# Building a nanobody interface against Plasmid stabilization protein

Target, Plasmid stabilization protein: MYSLKIHKEALKFIQSRSVSEKKIIKTKLNLLTENPFTHPRLDIKKMKGEEGVFRLRSGKIRIIYQVKESELLILVITAGFRGDIYKK

Starting nanobody, the first working design, numbered sequentially along the chain: QVQLVESGGGLVQPGGSLRLSCAASGSISSSYDRGWYRQAPGKQRELVAHIFSDGDTLYADSVKGRFTISRDNAKNTVYLQMNSLKPEDTAVYYCNEEPPGPGGYYSDDWGASGSWGQGTQVTVSS

The two are predicted to dock like this:
């Protein structure tokens, strides 16, 4: 089971979502702690050019995270809408 | 051994206002975040407002525009100004303090780890 930590700016983005969106995001983040590489209910892609960095999609929302496998740690780096996330 | 004491709760009519205060018994580093949470009977504790060490704020959707969090580091005190109160705001309100996470990272409990007060009851009743 992985532990999960969230960067301040990603936390602010997630917490500013509607109640229903936040519930969906929290459920998906909990599933990441079971397996951050793949899960039948998660839309995950590996990010090119960065070791251990992945993208979780939830509707229009993208969550970028890094897996530190030796530490059993997931670091949520950023979260945003599709067009915004890739400009950061 | 910092103790946090909430005050300012009470019974108020819908549409009314209350100002909550949370004093600490000792110094809290200015690098710490502060926050307000609430819990109604039979419900999970939920974030109400959070103030980061740099002054940024975060509010639950249900209280945005009605509640304002502020802090006075010299007095080791955090405040919650609650306006336009509704019956659904009825809960025990808790303040907290949380040391910053390394590199600006927070636990997935949304900053709720750390020290807590014993709470102050807010009741909004017609």
């Amino acid at each position: 089971m992985y532990s999960l930590k969230i960067h301040k700016e990603a936390l602010k983005f997630i917490q500013s979502r509607s109640v229903s969106e936040k519930k969906i995001i929290k459920t998906k983040l909990n599933l990441l702690t079971e397996n951050p590489f793949t899960h039948p209910r998660l839309d995950i892609k590996k990010m090119k050019g960065e070791e251990g960095v992945f993208r979780l999609r939830s509707g229009k929302i993208r969550i970028i995270y890094q897996v530190k496998e030796s530490e059993l740690l997931i670091l949520v780096i950023t979260a945003g809408f599709r067009g915004d996330i890739y400009k950061k | 051994q910092v103790q946090l004491v909430e005050s300012g709760g009470g019974l108020v009519q819908p549409g009314g206002s209350l100002r909550l205060s949370c004093a600490a018994s000792g110094s809290i580093s200015s690098s710490y975040d502060r926050g307000w949470y609430r819990q109604a009977p039979g419900k999970q504790r939920e974030l109400v407002a959070h103030i980061f060490s740099d002054g940024d704020t975060l509010y639950a959707d249900s209280v945005k525009g009605r509640f304002t969090i502020s802090r006075d580091n010299a007095k080791n005190t955090v405040y919650l100004q609650m306006n336009s109160l509704k019956p659904e705001d009825t809960a025990v309100y808790y303040c907290n303090e949380e040391p910053p996470g390394p590199g600006g990272y927070y636990s997935d409990d949304w900053g709720a780890s750390g020290s807590w007060g014993q709470g102050t009851q807010v009741t909004v009743s017609s």

Every structure and every effect on binding described here is computed; nothing has been measured.

## Pro105, Leu110 and Ile114

This variant has proline in place of Tyr105, leucine in place of Trp110 and isoleucine in place of Gly114, all in CDR3. In terms of binding the target, these replacements presumably make the binder far inferior to the working design, which stays as it was. Tyr105 lies against the target's Lys5, Ile6, His7 and Leu75, and Trp110 covers its Ile6, Leu11, Ile14 and Gln15; Gly114 has no steady contact. The variant has no dependable modelled arrangement on the target. Losing two broad aromatic side chains at once is a likely reason.

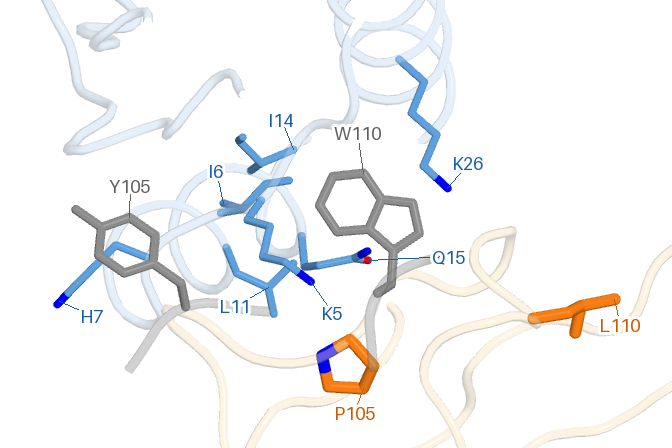
Proline in place of Tyr105 and leucine in place of Trp110, laid onto the earlier pose, with the old side chains gray, the new ones orange and target residues including Lys5, Ile6, His7 and Leu11 blue. Dashes in these pictures mark polar contacts in a single prediction; the text follows the consensus of the predictions, so the two can differ.

## Thr59, Thr104 and Glu110

Here threonine stands in place of Tyr59 in CDR2 and of Gly104 in CDR3, with glutamate in place of Trp110. The variant is predicted to bind the target far less tightly than the working design, so none of this is kept. Tyr59 has no steady contact, while Gly104 shares a backbone-to-backbone hydrogen bond with the target's Lys8. Trp110 sits on a largely greasy patch, where a charged glutamate probably fits poorly. No new contact can be assigned with confidence.

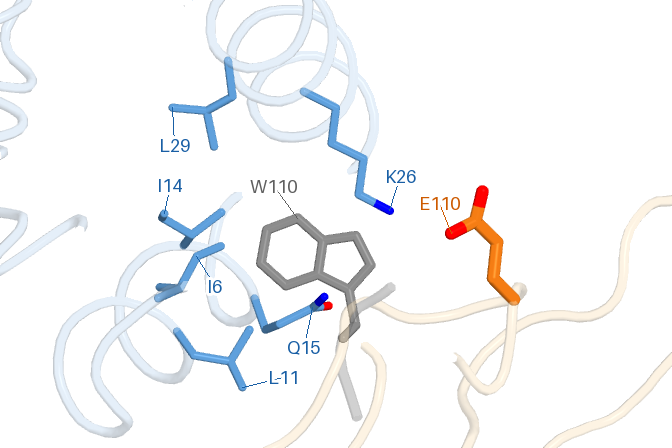
Glutamate in place of Trp110, laid onto the earlier pose, near the target's Ile6, Leu11, Ile14 and Leu29.

## Leu54, Ile56 and Asn103

Leucine in place of Asp54 and isoleucine in place of Asp56 change CDR2; asparagine in place of Gly103 changes CDR3. Predicted affinity: a large loss, and the working design stands. Asp54 forms a salt bridge with the target's Lys8, and Asp56 bridges both Lys8 and Lys12, though it also lies near the like-charged Glu9. Gly103 only grazes His7. Leucine and isoleucine cannot replace the lost negative charges, which may be why the modelled interface is no longer reliable.

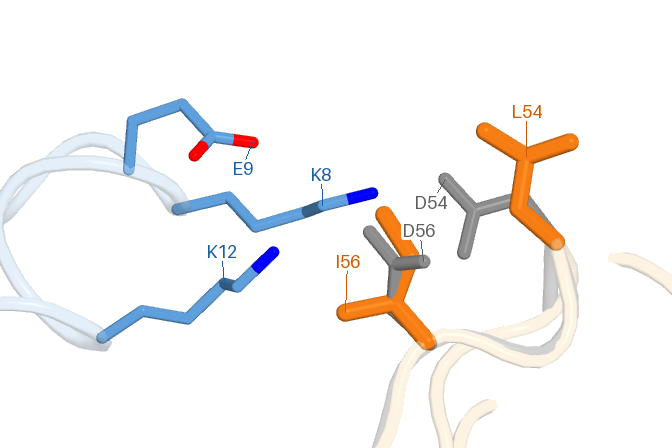
Leucine in place of Asp54 and isoleucine in place of Asp56, laid onto the earlier pose, with the target's Lys8, Glu9 and Lys12.

## Tyr52, Thr105 and Ala107

The replacements are tyrosine for Phe52 in CDR2, and threonine for Tyr105 and alanine for Ser107 in CDR3. Together they likely make a much looser binder than the working design, which remains in place. Phe52 rests on the target's Lys8, and Ser107 has only a marginal contact with Leu4. Tyr105 has the most to lose: threonine is much smaller and not aromatic, so it probably cannot cover Lys5, Ile6, His7 and Leu75. The model settles on no clear replacement contacts.

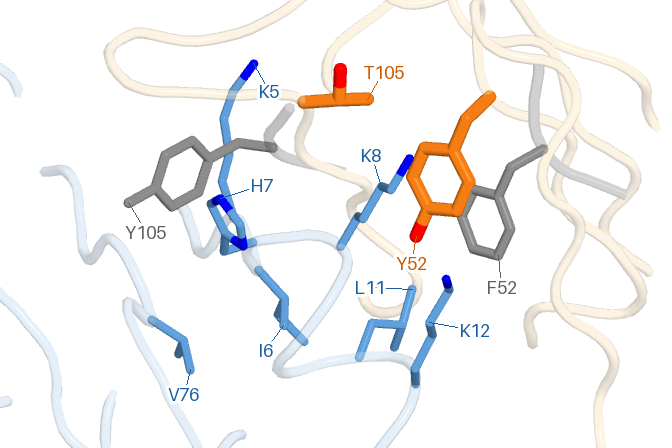
Threonine in place of Tyr105 and tyrosine in place of Phe52, with target residues including Lys5, Ile6, His7 and Lys8.

## Pro104, Arg106 and Ile108

Three CDR3 positions change: proline in place of Gly104, arginine in place of Tyr106 and isoleucine in place of Asp108. Engineered into the working design, they are predicted to tighten binding to the target, and all three are carried forward. Pro104 keeps the backbone hydrogen bond to the target's Lys8 and adds contact with His7. Arg106 keeps its backbone bond to Ile6 and its contact with Leu11, but leaves Lys8. At 108, a contact with Leu4 gives way to one with Leu11, where an aliphatic side chain plausibly suits better than a charged one. Nearby, Ser107 gains a hydrogen bond to Lys5, Asp109 a salt bridge with Lys26, and Pro102 a contact with Lys5. Which replacement matters most is not separated.

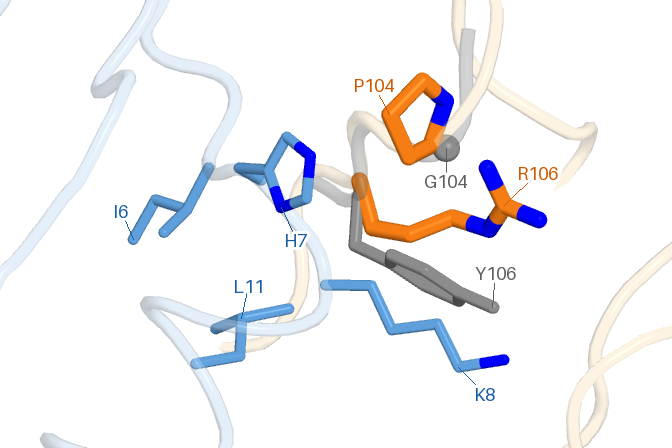
Arginine in place of Tyr106 and proline in place of Gly104, with the target's Ile6, His7, Lys8 and Leu11.

## Asn58, Tyr106 and Leu110

Asparagine goes in place of Leu58 in CDR2, tyrosine in place of Arg106 and leucine in place of Trp110. In terms of binding the target, this presumably leaves the binder far inferior to the working design, which is retained. Leu58 sits against the target's Lys12 and Gln15. Trp110 now reaches Leu4, Ile6, Leu11, Lys26 and Leu29, a span that the smaller leucine probably cannot match. The variant's own contacts are too uncertain to read.

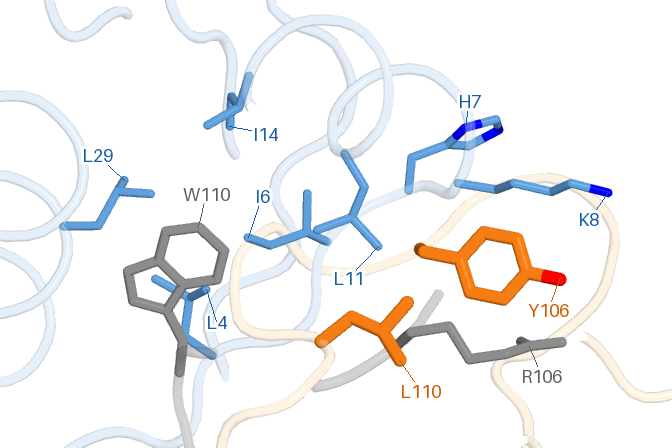
Leucine in place of Trp110 and tyrosine in place of Arg106, laid onto the earlier pose, with target residues including Leu4, Ile6, Leu11 and Leu29.

## Val52, Ile105 and Asn109

This variant carries valine in place of Phe52, isoleucine in place of Tyr105 and asparagine in place of Asp109. It is predicted to bind the target far less tightly than the working design, so the design does not change. Phe52 touches the target's Lys8, and Tyr105 spans Lys5, Ile6, His7 and Leu75. Asp109 pairs with Lys26 and hydrogen-bonds to Gln15; neutral asparagine cannot keep that salt bridge, one probable cost among three. No trustworthy pose emerges.

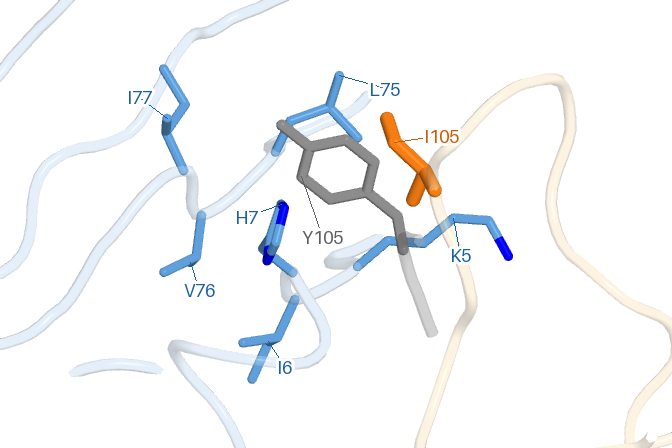
Isoleucine in place of Tyr105, laid onto the earlier pose, with target residues including Lys5, Ile6, His7 and Leu75.

## Asn56, Gly104 and Pro105

Asparagine takes the place of Asp56, glycine that of Pro104 and proline that of Tyr105. Predicted affinity again shows a large loss, and the working design is unchanged. Asp56 bridges the target's Lys8 and Lys12, Pro104 touches His7, and Tyr105 covers the neighbouring strand residues. Asparagine is close to aspartate in size but has no charge, so the lost lysine pairing may contribute. The three effects cannot be told apart.

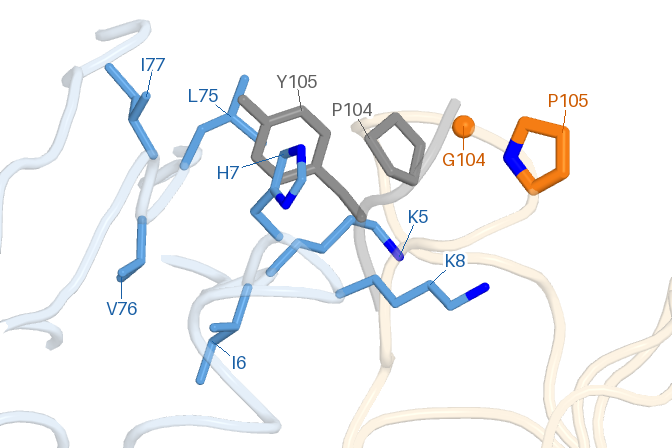
Proline in place of Tyr105 and glycine in place of Pro104, laid onto the earlier pose, with target residues including Lys5, Ile6, His7 and Lys8.

## Trp54, Gln57 and Gln104

Tryptophan in place of Asp54 and glutamine in place of Thr57 alter CDR2, while glutamine in place of Pro104 alters CDR3. The set likely makes a much looser binder than the working design, which holds its place. Thr57 has no steady contact to lose. Asp54, however, pairs with the target's Lys8, and uncharged tryptophan cannot do so, a plausible part of the loss. Pro104's contact with His7 is also no longer predicted with confidence.

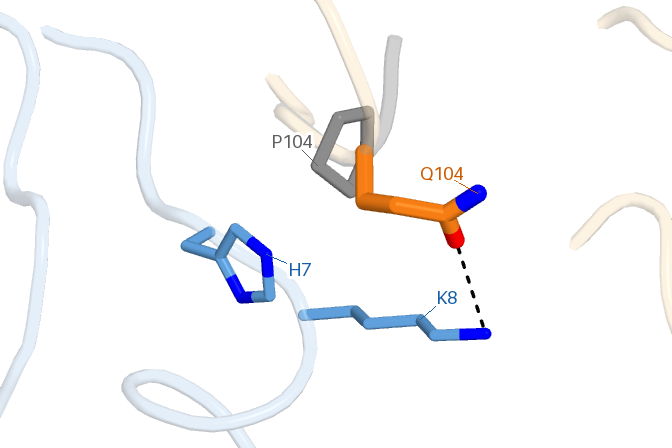
Glutamine in place of Pro104, with the target's His7 and Lys8.

## Ser57, Gln106 and Val108

The replacements are serine for Thr57, glutamine for Arg106 and valine for Ile108. Engineered into the working design, they are predicted to loosen binding to the target greatly, and none is adopted. Thr57 makes no steady contact, and Arg106 and Ile108 both lie against the target's Leu11. Serine and valine are modest changes, and the known contacts do not explain so large a drop.

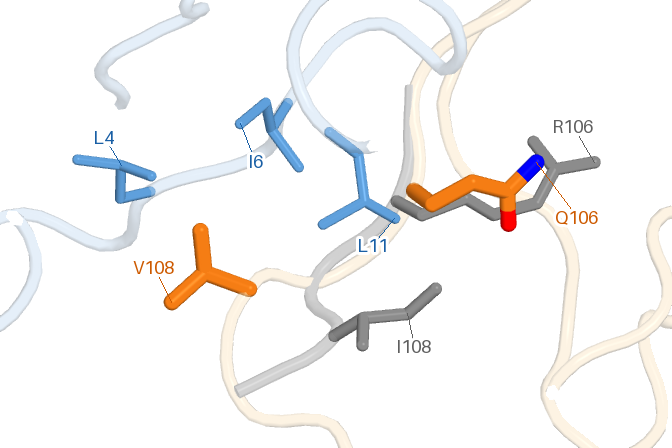
Glutamine in place of Arg106 and valine in place of Ile108, with the target's Leu4, Ile6 and Leu11.

## Gln52, Gln56 and Gln106

Glutamine goes in place of Phe52, Asp56 and Arg106. In terms of binding the target, the binder presumably becomes far inferior to the working design, which is kept. In CDR2, Phe52 loses its aromatic ring over the target's Lys8, and Asp56 loses the charge that pairs with Lys8 and Lys12. That lost charge is a reasonable suspect, but Arg106 changes too, and the model gives no reliable contacts for any of the three.

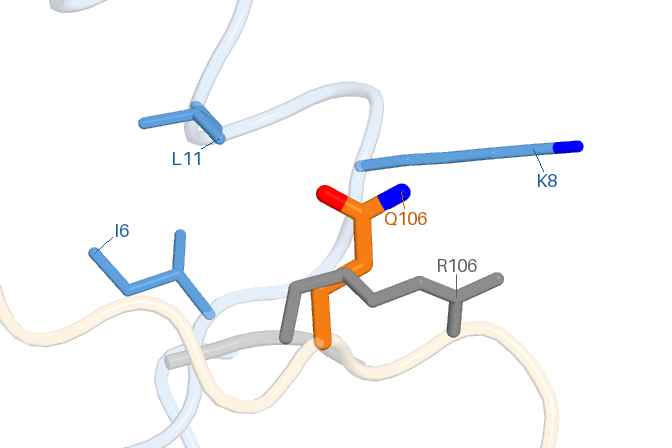
Glutamine in place of Arg106, with the target's Ile6, Lys8 and Leu11.

## Trp52, Ser56 and Gly107

Tryptophan replaces Phe52, serine replaces Asp56 and glycine replaces Ser107. This variant is predicted to bind the target far less tightly than the working design, so the design stays put. Tryptophan keeps an aromatic ring at 52, but serine gives up the charge that holds the target's Lys8 and Lys12, and glycine has no side chain to keep Ser107's hydrogen bond to Lys5. Lost polar pairing is the likeliest reading, though the shares are unknown.

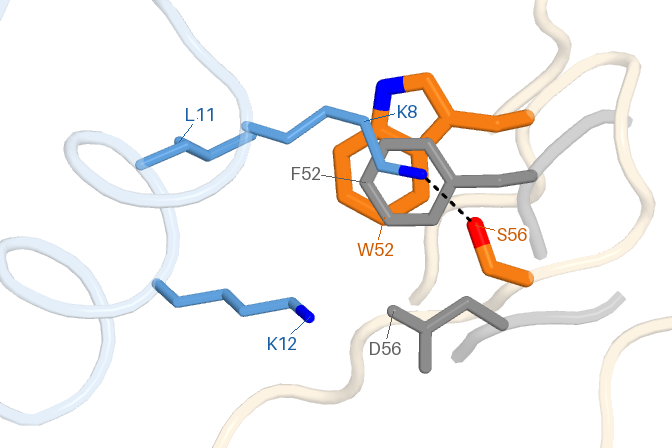
Serine in place of Asp56 and tryptophan in place of Phe52, with the target's Lys8, Leu11 and Lys12.

## Tyr106, Val108 and Phe110

All three replacements are in CDR3: tyrosine for Arg106, valine for Ile108 and phenylalanine for Trp110. Predicted affinity shows a large loss, and the working design continues. Here the contacts can be read, and they look largely intact. Tyr106 keeps the backbone bond to the target's Ile6 but trades Leu11 for Lys8; Val108 stays on Leu11; Phe110 keeps Leu4, Ile6, Lys26 and Leu29 and loses Leu11. These small shifts do not account for the size of the loss.

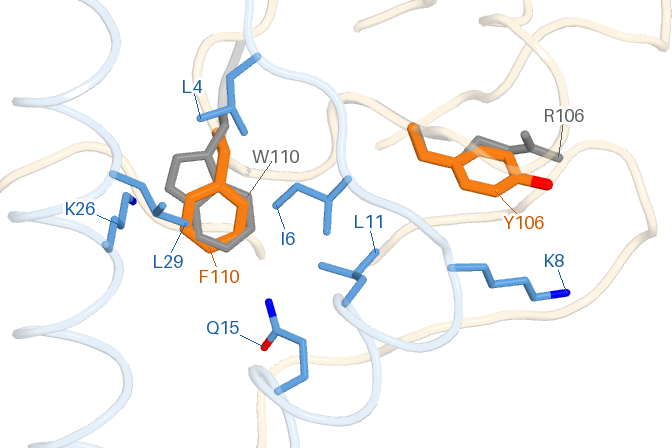
Phenylalanine in place of Trp110 and tyrosine in place of Arg106, with target residues including Ile6, Lys8, Leu11 and Lys26.

## Asn52, Tyr58 and Gly104

Asparagine in place of Phe52 and tyrosine in place of Leu58 change CDR2; glycine in place of Pro104 changes CDR3. They likely make a looser binder than the working design, which is not replaced. The pose shifts: positions 52 and 58 lose steady contact, and Asp56 loses its salt bridge with the target's Lys12. Gly104 keeps the backbone bond to Lys8 but not the contact with His7. Asp33 and Glu98 gain salt bridges with Lys5, which apparently do not make up for the weakened CDR2 side.

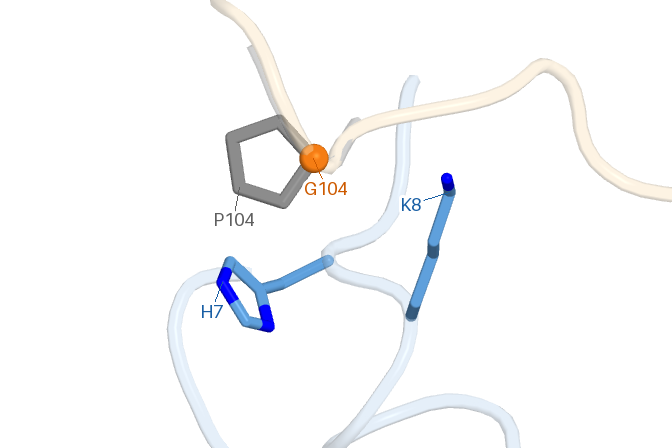
Glycine in place of Pro104, with the target's His7 and Lys8.

## Ile58, Val108 and Phe110

Isoleucine stands in place of Leu58, valine in place of Ile108 and phenylalanine in place of Trp110. Engineered into the working design, these replacements are predicted to tighten binding to the target, and they become part of it. Ile58 keeps the target's Lys12 and Gln15 and adds Leu11, a good match between aliphatic side chains. Val108 stays on Leu11. Phe110 gives up Leu4 but holds Ile6, Leu11, Lys26 and Leu29. The gain belongs to the set, not to any one member.

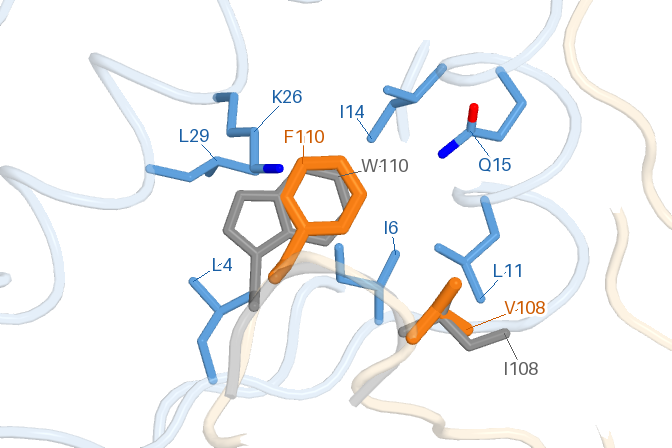
Phenylalanine in place of Trp110 and valine in place of Ile108, with target residues including Leu4, Ile6, Leu11 and Leu29.

## Leu58, Glu107 and Ile108

Leucine returns in place of Ile58 and isoleucine in place of Val108, while glutamate goes in place of Ser107. In terms of binding the target, the binder is presumably inferior to the working design, which is kept. Leu58 loses the target's Leu11. Glu107 gains a salt bridge with Lys5 but gives up the hydrogen bond to Leu4's backbone. Ile108 moves from Leu11 to Ile6 and Leu29, and Phe110 loses Ile6, Lys26 and Leu29. That lost greasy contact may outweigh the new charge pairing.

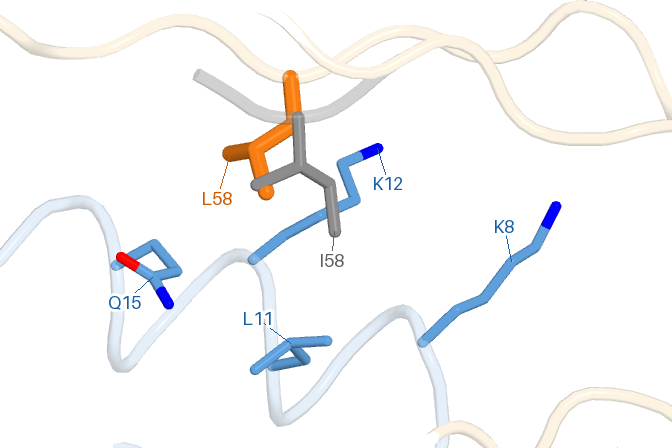
Leucine in place of Ile58, with the target's Lys8, Leu11, Lys12 and Gln15.

## Gly100, Glu107 and Leu110

Glycine replaces Pro100, glutamate replaces Ser107 and leucine replaces Phe110. The variant is predicted to bind the target about as tightly as the working design, which is left as it is. Position 100 has no steady contact either way. Glu107 again forms a salt bridge with the target's Lys5, while Leu110 keeps only Leu11 of Phe110's four contacts. Val108 moves from Leu11 to Ile6, and Pro102 leaves Lys5. The new salt bridge may offset the lost packing.

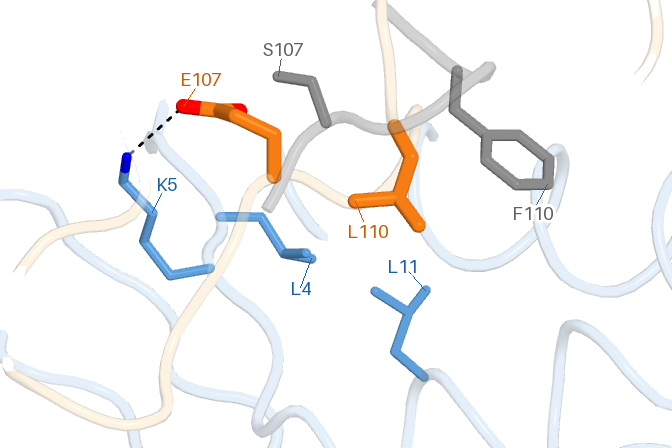
Leucine in place of Phe110 and glutamate in place of Ser107, with the old binder laid onto the new pose and the target's Leu4, Lys5 and Leu11.

## The final design

The best design overall is the one that gained Ile58, Val108 and Phe110 on top of Pro104 and Arg106. It is predicted to bind far more tightly than the starting nanobody, with moderate confidence in its modelled interface.

Final nanobody: QVQLVESGGGLVQPGGSLRLSCAASGSISSSYDRGWYRQAPGKQRELVAHIFSDGDTIYADSVKGRFTISRDNAKNTVYLQMNSLKPEDTAVYYCNEEPPGPGPYRSVDFGASGSWGQGTQVTVSS

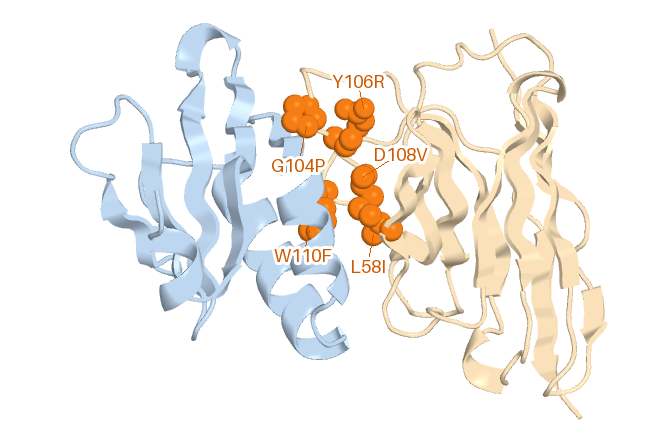
The whole final complex, with the target pale blue, the binder pale orange and the side chains that differ from the start shown as orange spheres.

## What this target wants from a binder

The predictions favor negative charge in CDR2 facing the target's Lys8 and Lys12. Asp54 and Asp56 supply it, and every variant that neutralizes either one fares far worse, always alongside other changes. Phe52 is best left alone: no replacement there appears in a successful set, not even tyrosine or tryptophan. Position 58 favors an aliphatic side chain, with isoleucine reaching Leu11.

In CDR3, Tyr105 is the broad aromatic contact over Lys5, Ile6, His7 and Leu75; proline, threonine and isoleucine all appear only in far weaker variants. Pro104 adds contact with His7. Position 108 suits isoleucine or valine near Leu11, and Asp109 should keep its charge for Lys26. Position 110 wants a greasy side chain: phenylalanine serves well, leucine gives mixed results, and glutamate is best avoided. At 107, serine works and glutamate is a possible alternative.

Arg106 is worth keeping, though the contacts do not say why. The two variants that pair Val108 with Phe110 differ only at 58 and 106, and the one with Ile58 and Arg106 is predicted to be far the better, so one or both of those residues matter.